Designing a nanobody against S-adenosylmethionine decarboxylase

A glutamate just short of the chain's end is the most distinctive residue of this site, an acidic side chain beside a patch of isoleucines. The target is S-adenosylmethionine decarboxylase from Flavobacteriaceae, an enzyme of polyamine synthesis.

Target sequence: MPDKIISKTIEAKIYSFNIWIEETEAVNLKTIFEGLLKKSAFNILKFSDYHFPIKGYTCFWLLAESHLAIHTFPDDKKSYVELSSCNKEKLDVFVNTLKNIEF

Starting nanobody: QVQLQESGGGLVQAGGSLRLSCAAAGRTFSGSFFGWFRQAPGKEREFVGTMHIKFGDVYYADSVKGRFIISRDNAKNTVYLQMNSLKPEDTAVYYCAAYNLLSSSGSSSKYWGQGTQVTVSS

Every structure and every effect on binding here comes from a computer model, and none is measured. Numbering is sequential along each chain.

At the start, the binder's CDR1 and CDR2 loops cover target Ile32 and Ile101, CDR3 spans target Glu22, Glu23 and Glu102, and framework Phe47 rests against target Val27, Asn28 and Thr31. Each trial makes swaps in the best binder so far, the current lead, and is compared with it.

What happens with Ser32→Ala, Phe55→Ile and Ser103→Arg, one swap in each loop?

Prediction: binding is expected to stay about the same, so the starting design remains the current lead. Ala32 lacks the hydroxyl that bonds to the backbone of target Ile101, Ile55 keeps target Asn100 but leaves Ile101, and Arg103 only grazes target Glu22, to which serine hydrogen-bonds. A new bond from the binder's Ser104 backbone to that glutamate may partly compensate.

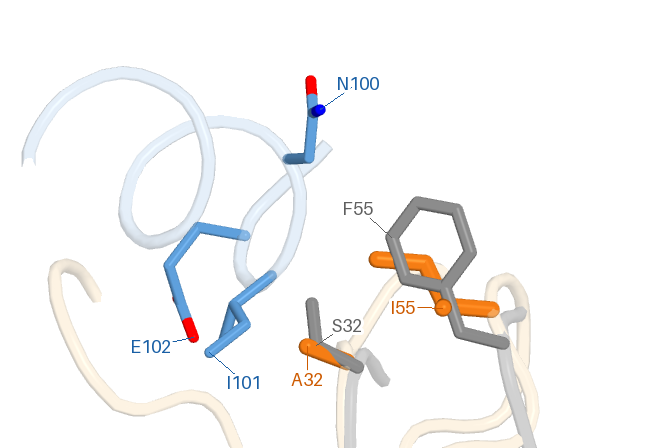
Ser32→Ala and Phe55→Ile, with old side chains in gray, new ones in orange, and target Asn100, Ile101 and Glu102 in blue. In every panel, a dashed line is a polar contact in that particular model; the discussion ignores those that don't recur across predictions.

How does the binder fare with Phe33→Trp, Phe55→Tyr and Leu101→Gly?

Prediction: it is predicted to bind far more weakly. In the current lead, both phenylalanines lie against target Ile101, while Leu101 touches target Glu23, Ile32 and Glu102. The variant cannot be placed reliably, so crowding by larger rings and a gap left by glycine are only possibilities.

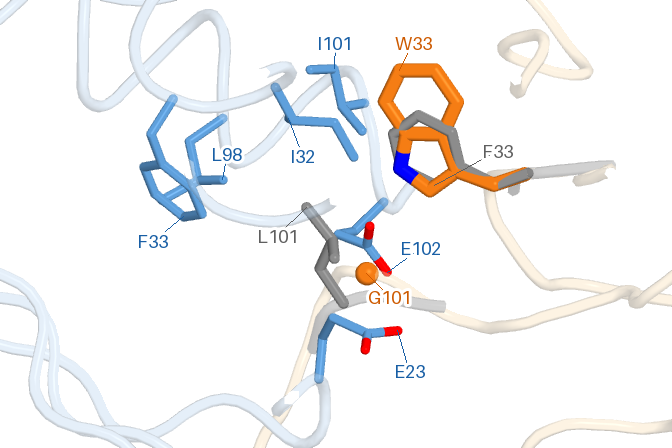
Leu101→Gly and Phe33→Trp, overlaid on the earlier pose, with target Glu23, Ile32 and Ile101.

What about Leu102→Phe, Ser103→Glu and Ser108→Ala, all in CDR3?

Prediction: the set is predicted to diminish binding greatly, leaving the binder's position uncertain. Phenylalanine may fit poorly where leucine meets target Ile19 and Ile21, and Glu103 may repel target Glu22. The binder's Ser108 has little contact to lose.

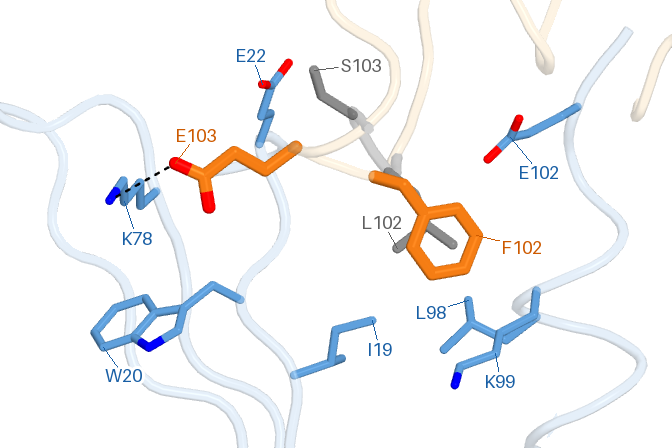
Leu102→Phe and Ser103→Glu near target Ile19, Glu22 and Glu102.

Suppose CDR3 takes Tyr99→Ile, Leu102→Gly and Ser103→Asn instead?

Prediction: modelled binding is much weaker, and no dependable arrangement emerges. Isoleucine cannot make tyrosine's hydrogen bond to target Asn28, and glycine has no side chain to set against target Ile19 and Ile21. Either loss could matter, as could the change beside target Glu22.

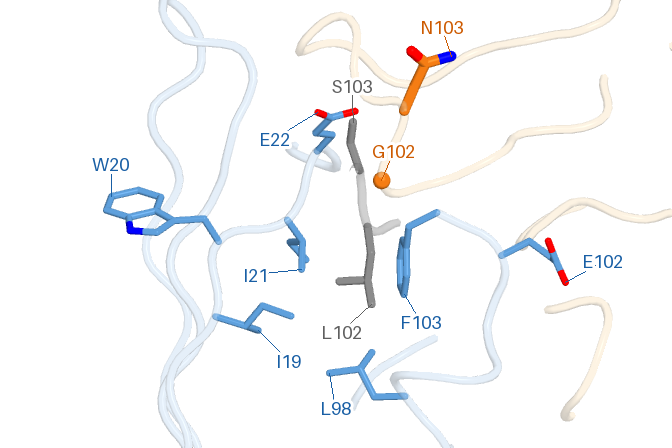
Leu102→Gly and Ser103→Asn with target Ile19, Ile21 and Glu22.

Where do Tyr59→His, Leu101→Asn and Ser103→Asn take the design?

Prediction: it is predicted to bind much more weakly. The binder's Tyr59 and Leu101 both lean on target Ile32, and more polar replacements plausibly suit that greasy surface less well, though the new geometry is too uncertain to confirm this.

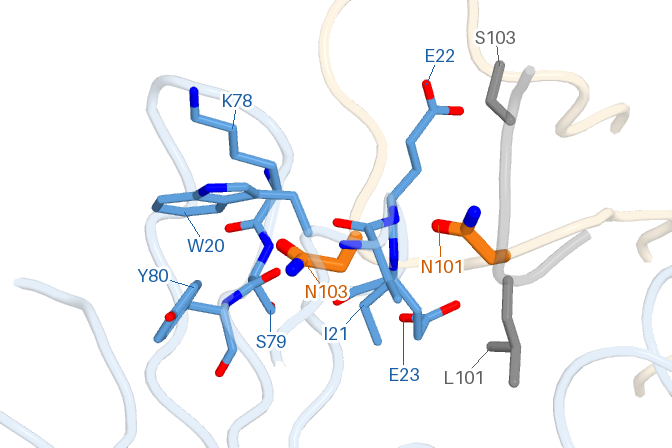
Leu101→Asn and Ser103→Asn, overlaid on the earlier pose, with target Ile21, Glu22 and Glu23.

What follows from Asn100→Ser, Leu102→Ile and Ser104→Lys in CDR3?

Prediction: these swaps are predicted to boost binding, and all three enter the current lead. Where Ser104 has no lasting contact, lysine reaches the backbone of target Glu102 and lies along Phe103. Ile102 keeps target Ile19 and trades Ile21 for Phe103, while the binder's position 100 stays marginal. A better hold on the target's tail may explain the gain, but no swap is tested alone.

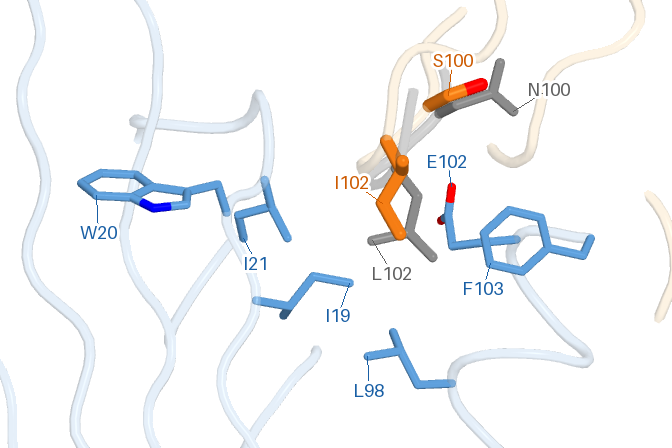
Leu102→Ile and Asn100→Ser with target Ile19, Ile21, Glu102 and Phe103.

What does His52→Val in CDR2 do by itself?

Prediction: the variant is predicted to bind far more tightly and becomes the current lead. Valine gives up histidine's hydrogen bond to the backbone of target Ile101 but still nestles against that residue. Meanwhile the binder's Lys54 gains bonds to the backbone of target Asn100 and Phe103. A compact, nonpolar side chain may let the loop settle better, outweighing the lost bond.

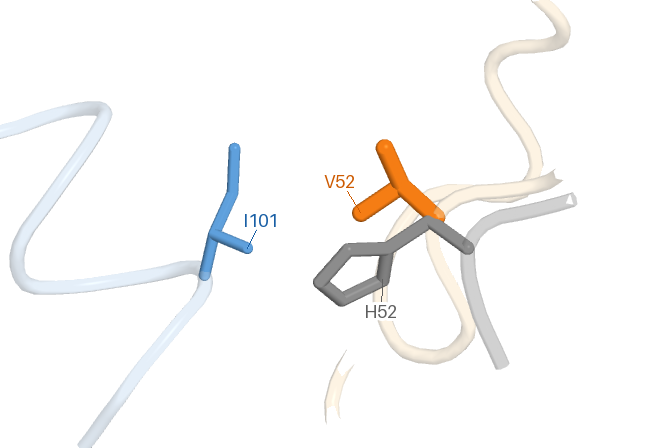
His52→Val beside target Ile101.

And Val52→Ala together with Phe55→Ile and Ser103→Arg?

Prediction: the combination is predicted to boost binding, and it is carried forward. Ala52 still touches target Ile101, and Ile55 retains target Asn100 and Ile101. Arg103 forms a salt bridge with target Glu22, which serine now only brushes, and the binder's Lys104 gains one with target Glu102. Charge pairing is a plausible cause. Two of these swaps also appear in the neutral first trial, so their value may depend on their neighbours.

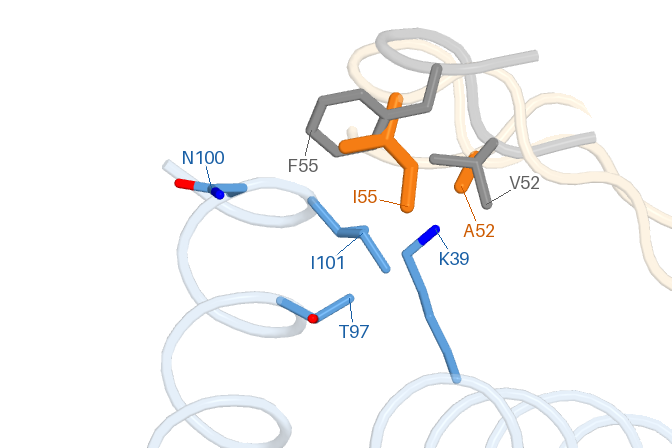
Phe55→Ile and Val52→Ala with target Lys39, Thr97, Asn100 and Ile101.

How do Ile55→Gly, Tyr59→Asn and Tyr99→Phe compare?

Prediction: they are predicted to diminish binding sharply. Gly55 lets go of target Asn100 and Ile101, Asn59 keeps target Thr31 but loses Ile32 and Gly35, and Phe99 lacks the hydroxyl for target Asn28. Each swap removes contact, so the cost may be shared.

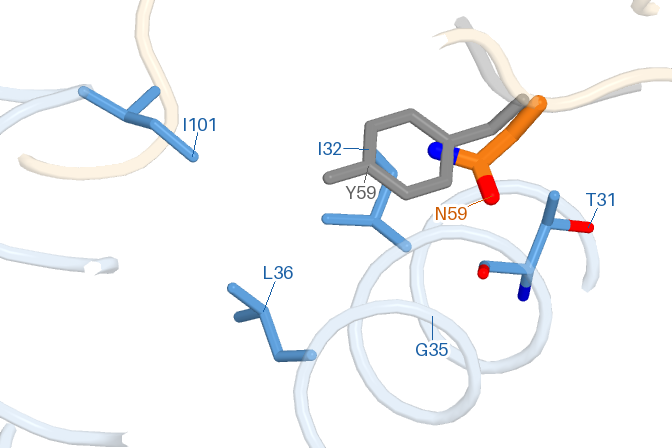
Tyr59→Asn with target Thr31, Ile32 and Gly35.

What comes of Ser32→Val, Phe33→Met and Tyr59→Ile?

Prediction: computed binding falls steeply, with no trustworthy placement. Valine cannot reproduce serine's hydrogen bonds to target Ile101 and Glu102. The other swaps remove the rings around target Ile32, suggesting that hydrophobic character may not substitute for shape.

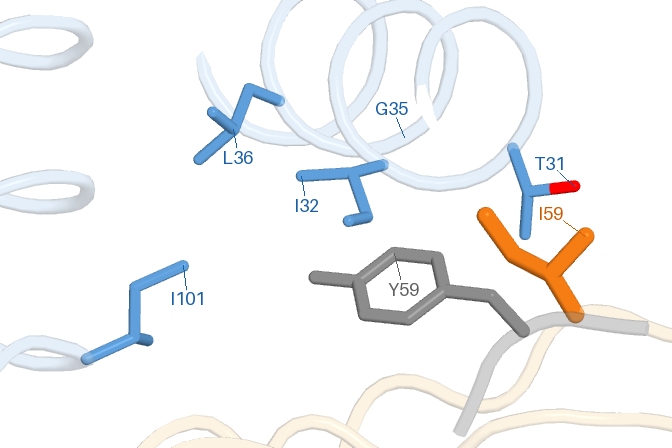
Tyr59→Ile with target Thr31, Ile32, Gly35 and Leu36.

What if the only swap is Ile55→Arg, in CDR2?

Prediction: this binder is predicted to bind more weakly. Arginine stays against target Ile101 but loses Asn100, and added contact from the binder's Asp57 and Tyr59 to target Lys39 does not make up the difference. The spot seems to prefer nonpolar isoleucine or phenylalanine, perhaps because that positive lysine is nearby.

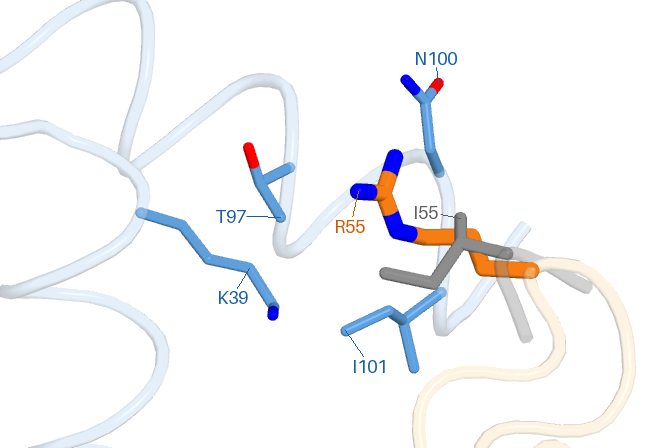
Ile55→Arg with target Lys39, Asn100 and Ile101.

What is the effect of Phe33→Gln, Asp57→Trp and Leu101→Lys?

Prediction: the trio is predicted to diminish binding severely. Tryptophan cannot keep aspartate's salt bridge to target Lys39, glutamine brings a polar group to target Ile32 and Ile101, and lysine puts a charge where leucine meets target Ile21 and Phe33. Without a credible structure, these remain inferences.

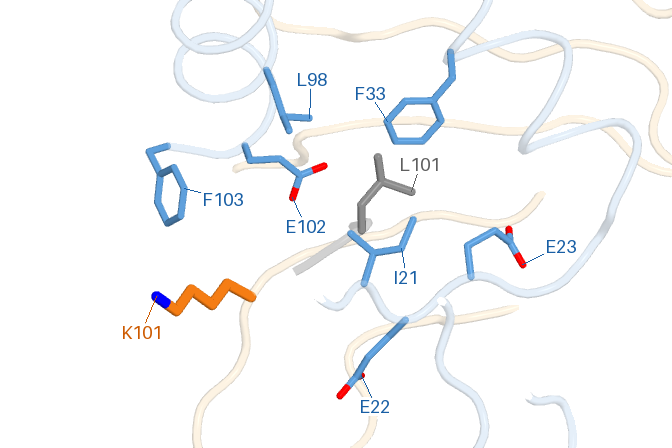
Leu101→Lys, overlaid on the earlier pose, with target Ile21, Glu23, Phe33 and Glu102.

How does Tyr99→Leu in CDR3 do alone?

Prediction: it is predicted to diminish binding greatly. Tyrosine both presses against target Asn28 and hydrogen-bonds to it, whereas leucine scarcely reaches it. The binder's Lys54 and Tyr59 also lose some packing. This isolated swap shows that the position matters, probably through tyrosine's length and polar tip.

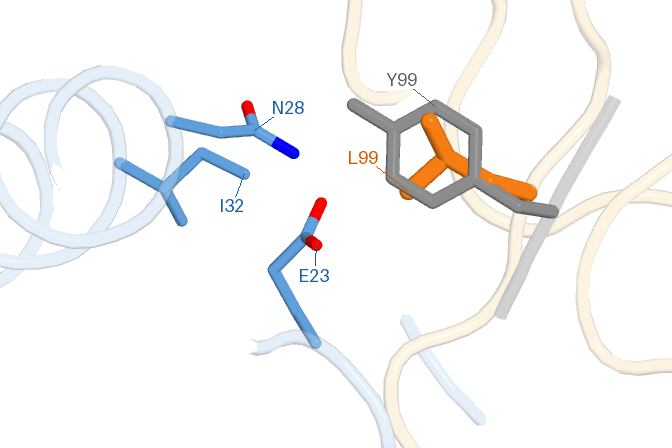
Tyr99→Leu with target Glu23, Asn28 and Ile32.

What happens under Ser32→Gly, Lys54→Val and Lys110→Pro?

Prediction: the design is predicted to bind far more weakly. Gly32 holds only a backbone bond to target Ile101, Val54 no longer reaches target Phe103, and Pro110 forfeits the salt bridge to target Glu23. The binder's Lys104 also loses its bridge to target Glu102, so poorer charge pairing probably contributes.

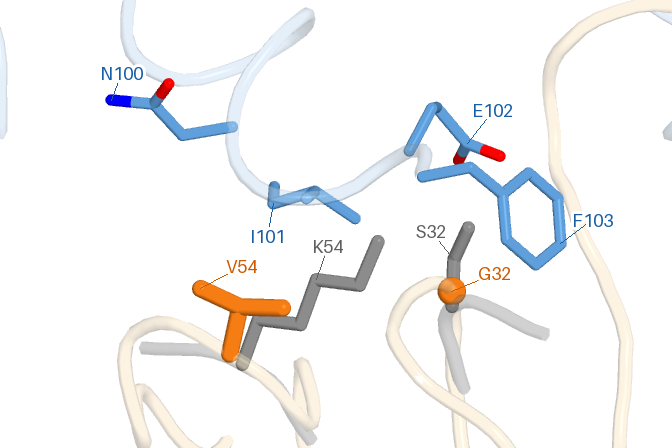
Ser32→Gly and Lys54→Val with target Asn100 through Phe103.

Suppose the swaps are Tyr59→Met, Ser100→Gln and Leu101→Val?

Prediction: much weaker binding is expected, and the docking is unresolved. Valine may be too short for leucine's place against target Ile21 and Phe33, and methionine offers no flat ring to the helix around target Ile32. Glutamine adds bulk where serine hardly meets the target.

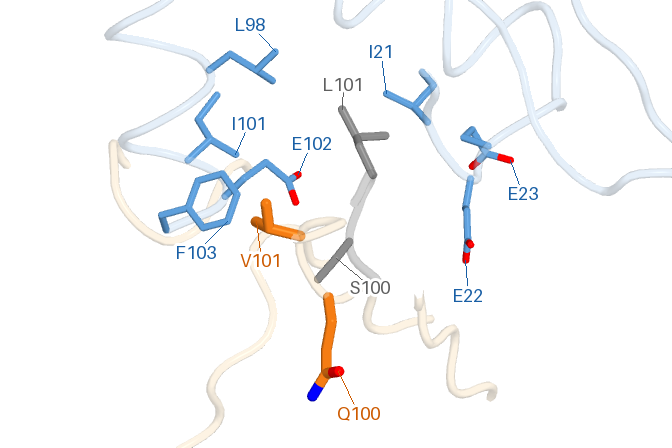
Leu101→Val and Ser100→Gln, overlaid on the earlier pose, with target Ile21, Glu22 and Glu102.

What about Tyr59→Trp, Tyr99→Leu and Leu101→Ala?

Prediction: together they are predicted to diminish binding heavily, and the model finds no convincing fit. The binder's Leu99 is already costly alone, and alanine probably leaves a hollow beside target Ile21. Tryptophan's own effect cannot be separated out.

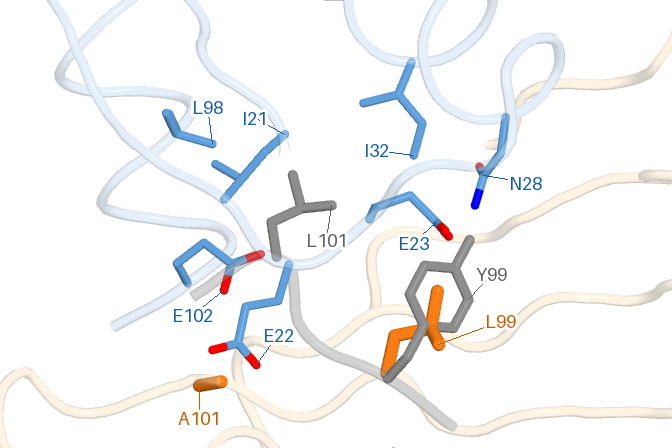
Leu101→Ala and Tyr99→Leu, overlaid on the earlier pose, with target Ile21, Asn28 and Ile32.

Which way do Lys54→Trp, Ser100→Asn and Lys110→Asn move the binder?

Prediction: it is predicted to bind much more weakly, with its orientation in doubt. The binder's Asn100 merely restores a starting residue, so suspicion falls on losing the lysines that engage the backbone of target Phe103 and the charge of target Glu23.

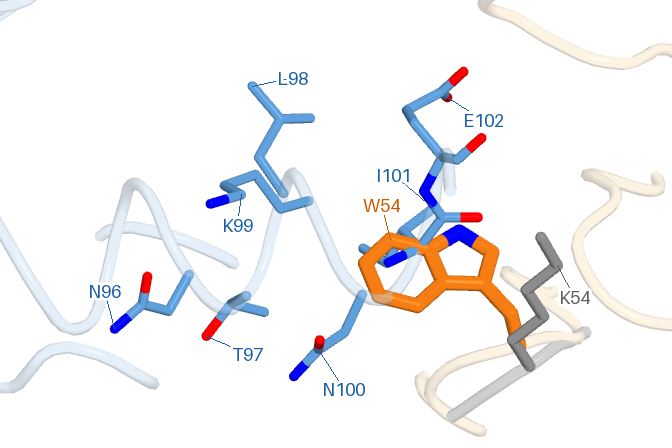
Lys54→Trp, overlaid on the earlier pose, with target Asn100, Ile101 and Glu102.

How do Phe33→Lys, Tyr59→Phe and Tyr99→Phe play out?

Prediction: modelled binding drops a long way, and no clear complex results. Lysine would carry a charge onto target Ile32 and Ile101, while Phe99 cannot hydrogen-bond to target Asn28. Whether the binder's Tyr59 needs its hydroxyl stays open.

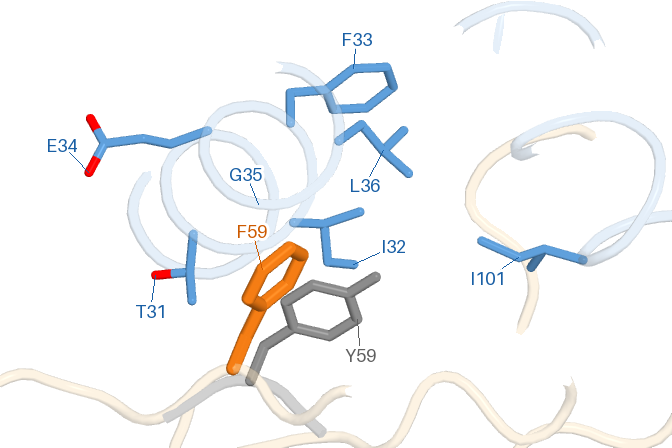
Tyr59→Phe, overlaid on the earlier pose, with target Thr31, Ile32 and Gly35.

What does Phe33→Val in CDR1 do on its own?

Prediction: this swap is predicted to diminish binding greatly, leaving no reliable placement. Valine is still hydrophobic, so the likely problem is size and shape: it may be unable to span target Ile32 and Ile101 as the ring does.

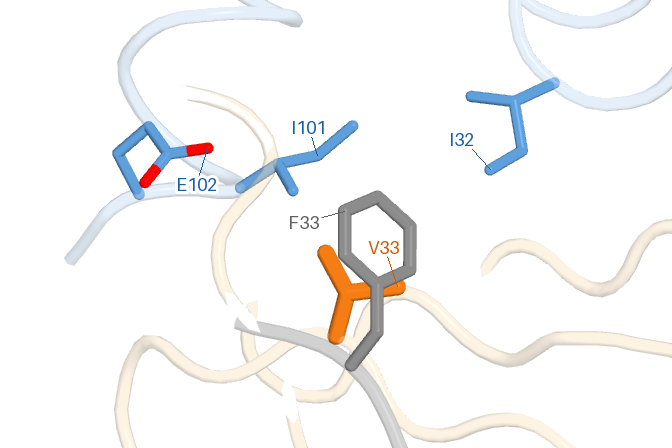
Phe33→Val with target Ile32, Ile101 and Glu102.

The best design overall comes from the eighth trial and is predicted to bind far more tightly than the start. Relative to that start, it carries His52→Ala, Phe55→Ile, Asn100→Ser, Leu102→Ile, Ser103→Arg and Ser104→Lys.

Final nanobody: QVQLQESGGGLVQAGGSLRLSCAAAGRTFSGSFFGWFRQAPGKEREFVGTMAIKIGDVYYADSVKGRFIISRDNAKNTVYLQMNSLKPEDTAVYYCAAYSLIRKSGSSSKYWGQGTQVTVSS

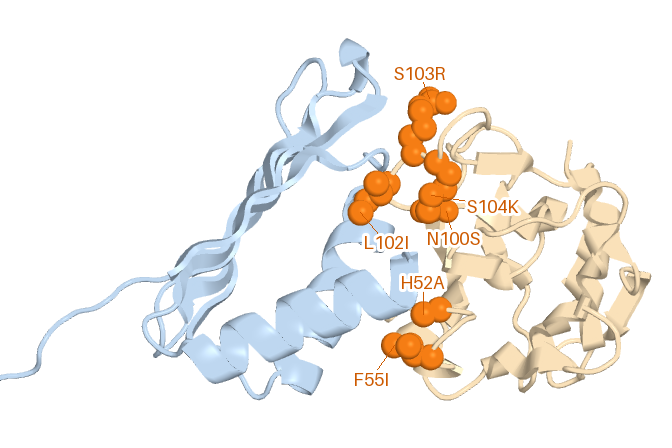
The whole final complex, with the target pale blue, the binder pale orange and side chains that differ from the start as orange spheres.

What, then, does this target want? The predictions favor a closely fitted hydrophobic centre. That means the binder's Phe33 and Tyr59 rings over target Ile32, a small nonpolar residue at binder position 52 and a larger one at 55 against target Ile101, and the binder's Leu101 and Ile102 against target Ile21 and Ile19.

Around that centre, they favor positive side chains at binder positions 103, 104 and 110, facing target Glu22, Glu102 and Glu23 respectively. They also keep the binder's Tyr99 on target Asn28, its Asp57 on target Lys39, and its Ser32 and Lys54 on the backbone of the target's tail.

The clearest evidence comes from single swaps, which argue against valine at binder position 33, histidine at 52, arginine at 55 and leucine at 99. Combined swaps suggest, less directly, avoiding small or polar replacements for the binder's Leu101 and keeping the lysines that face the target's tail and acidic rim.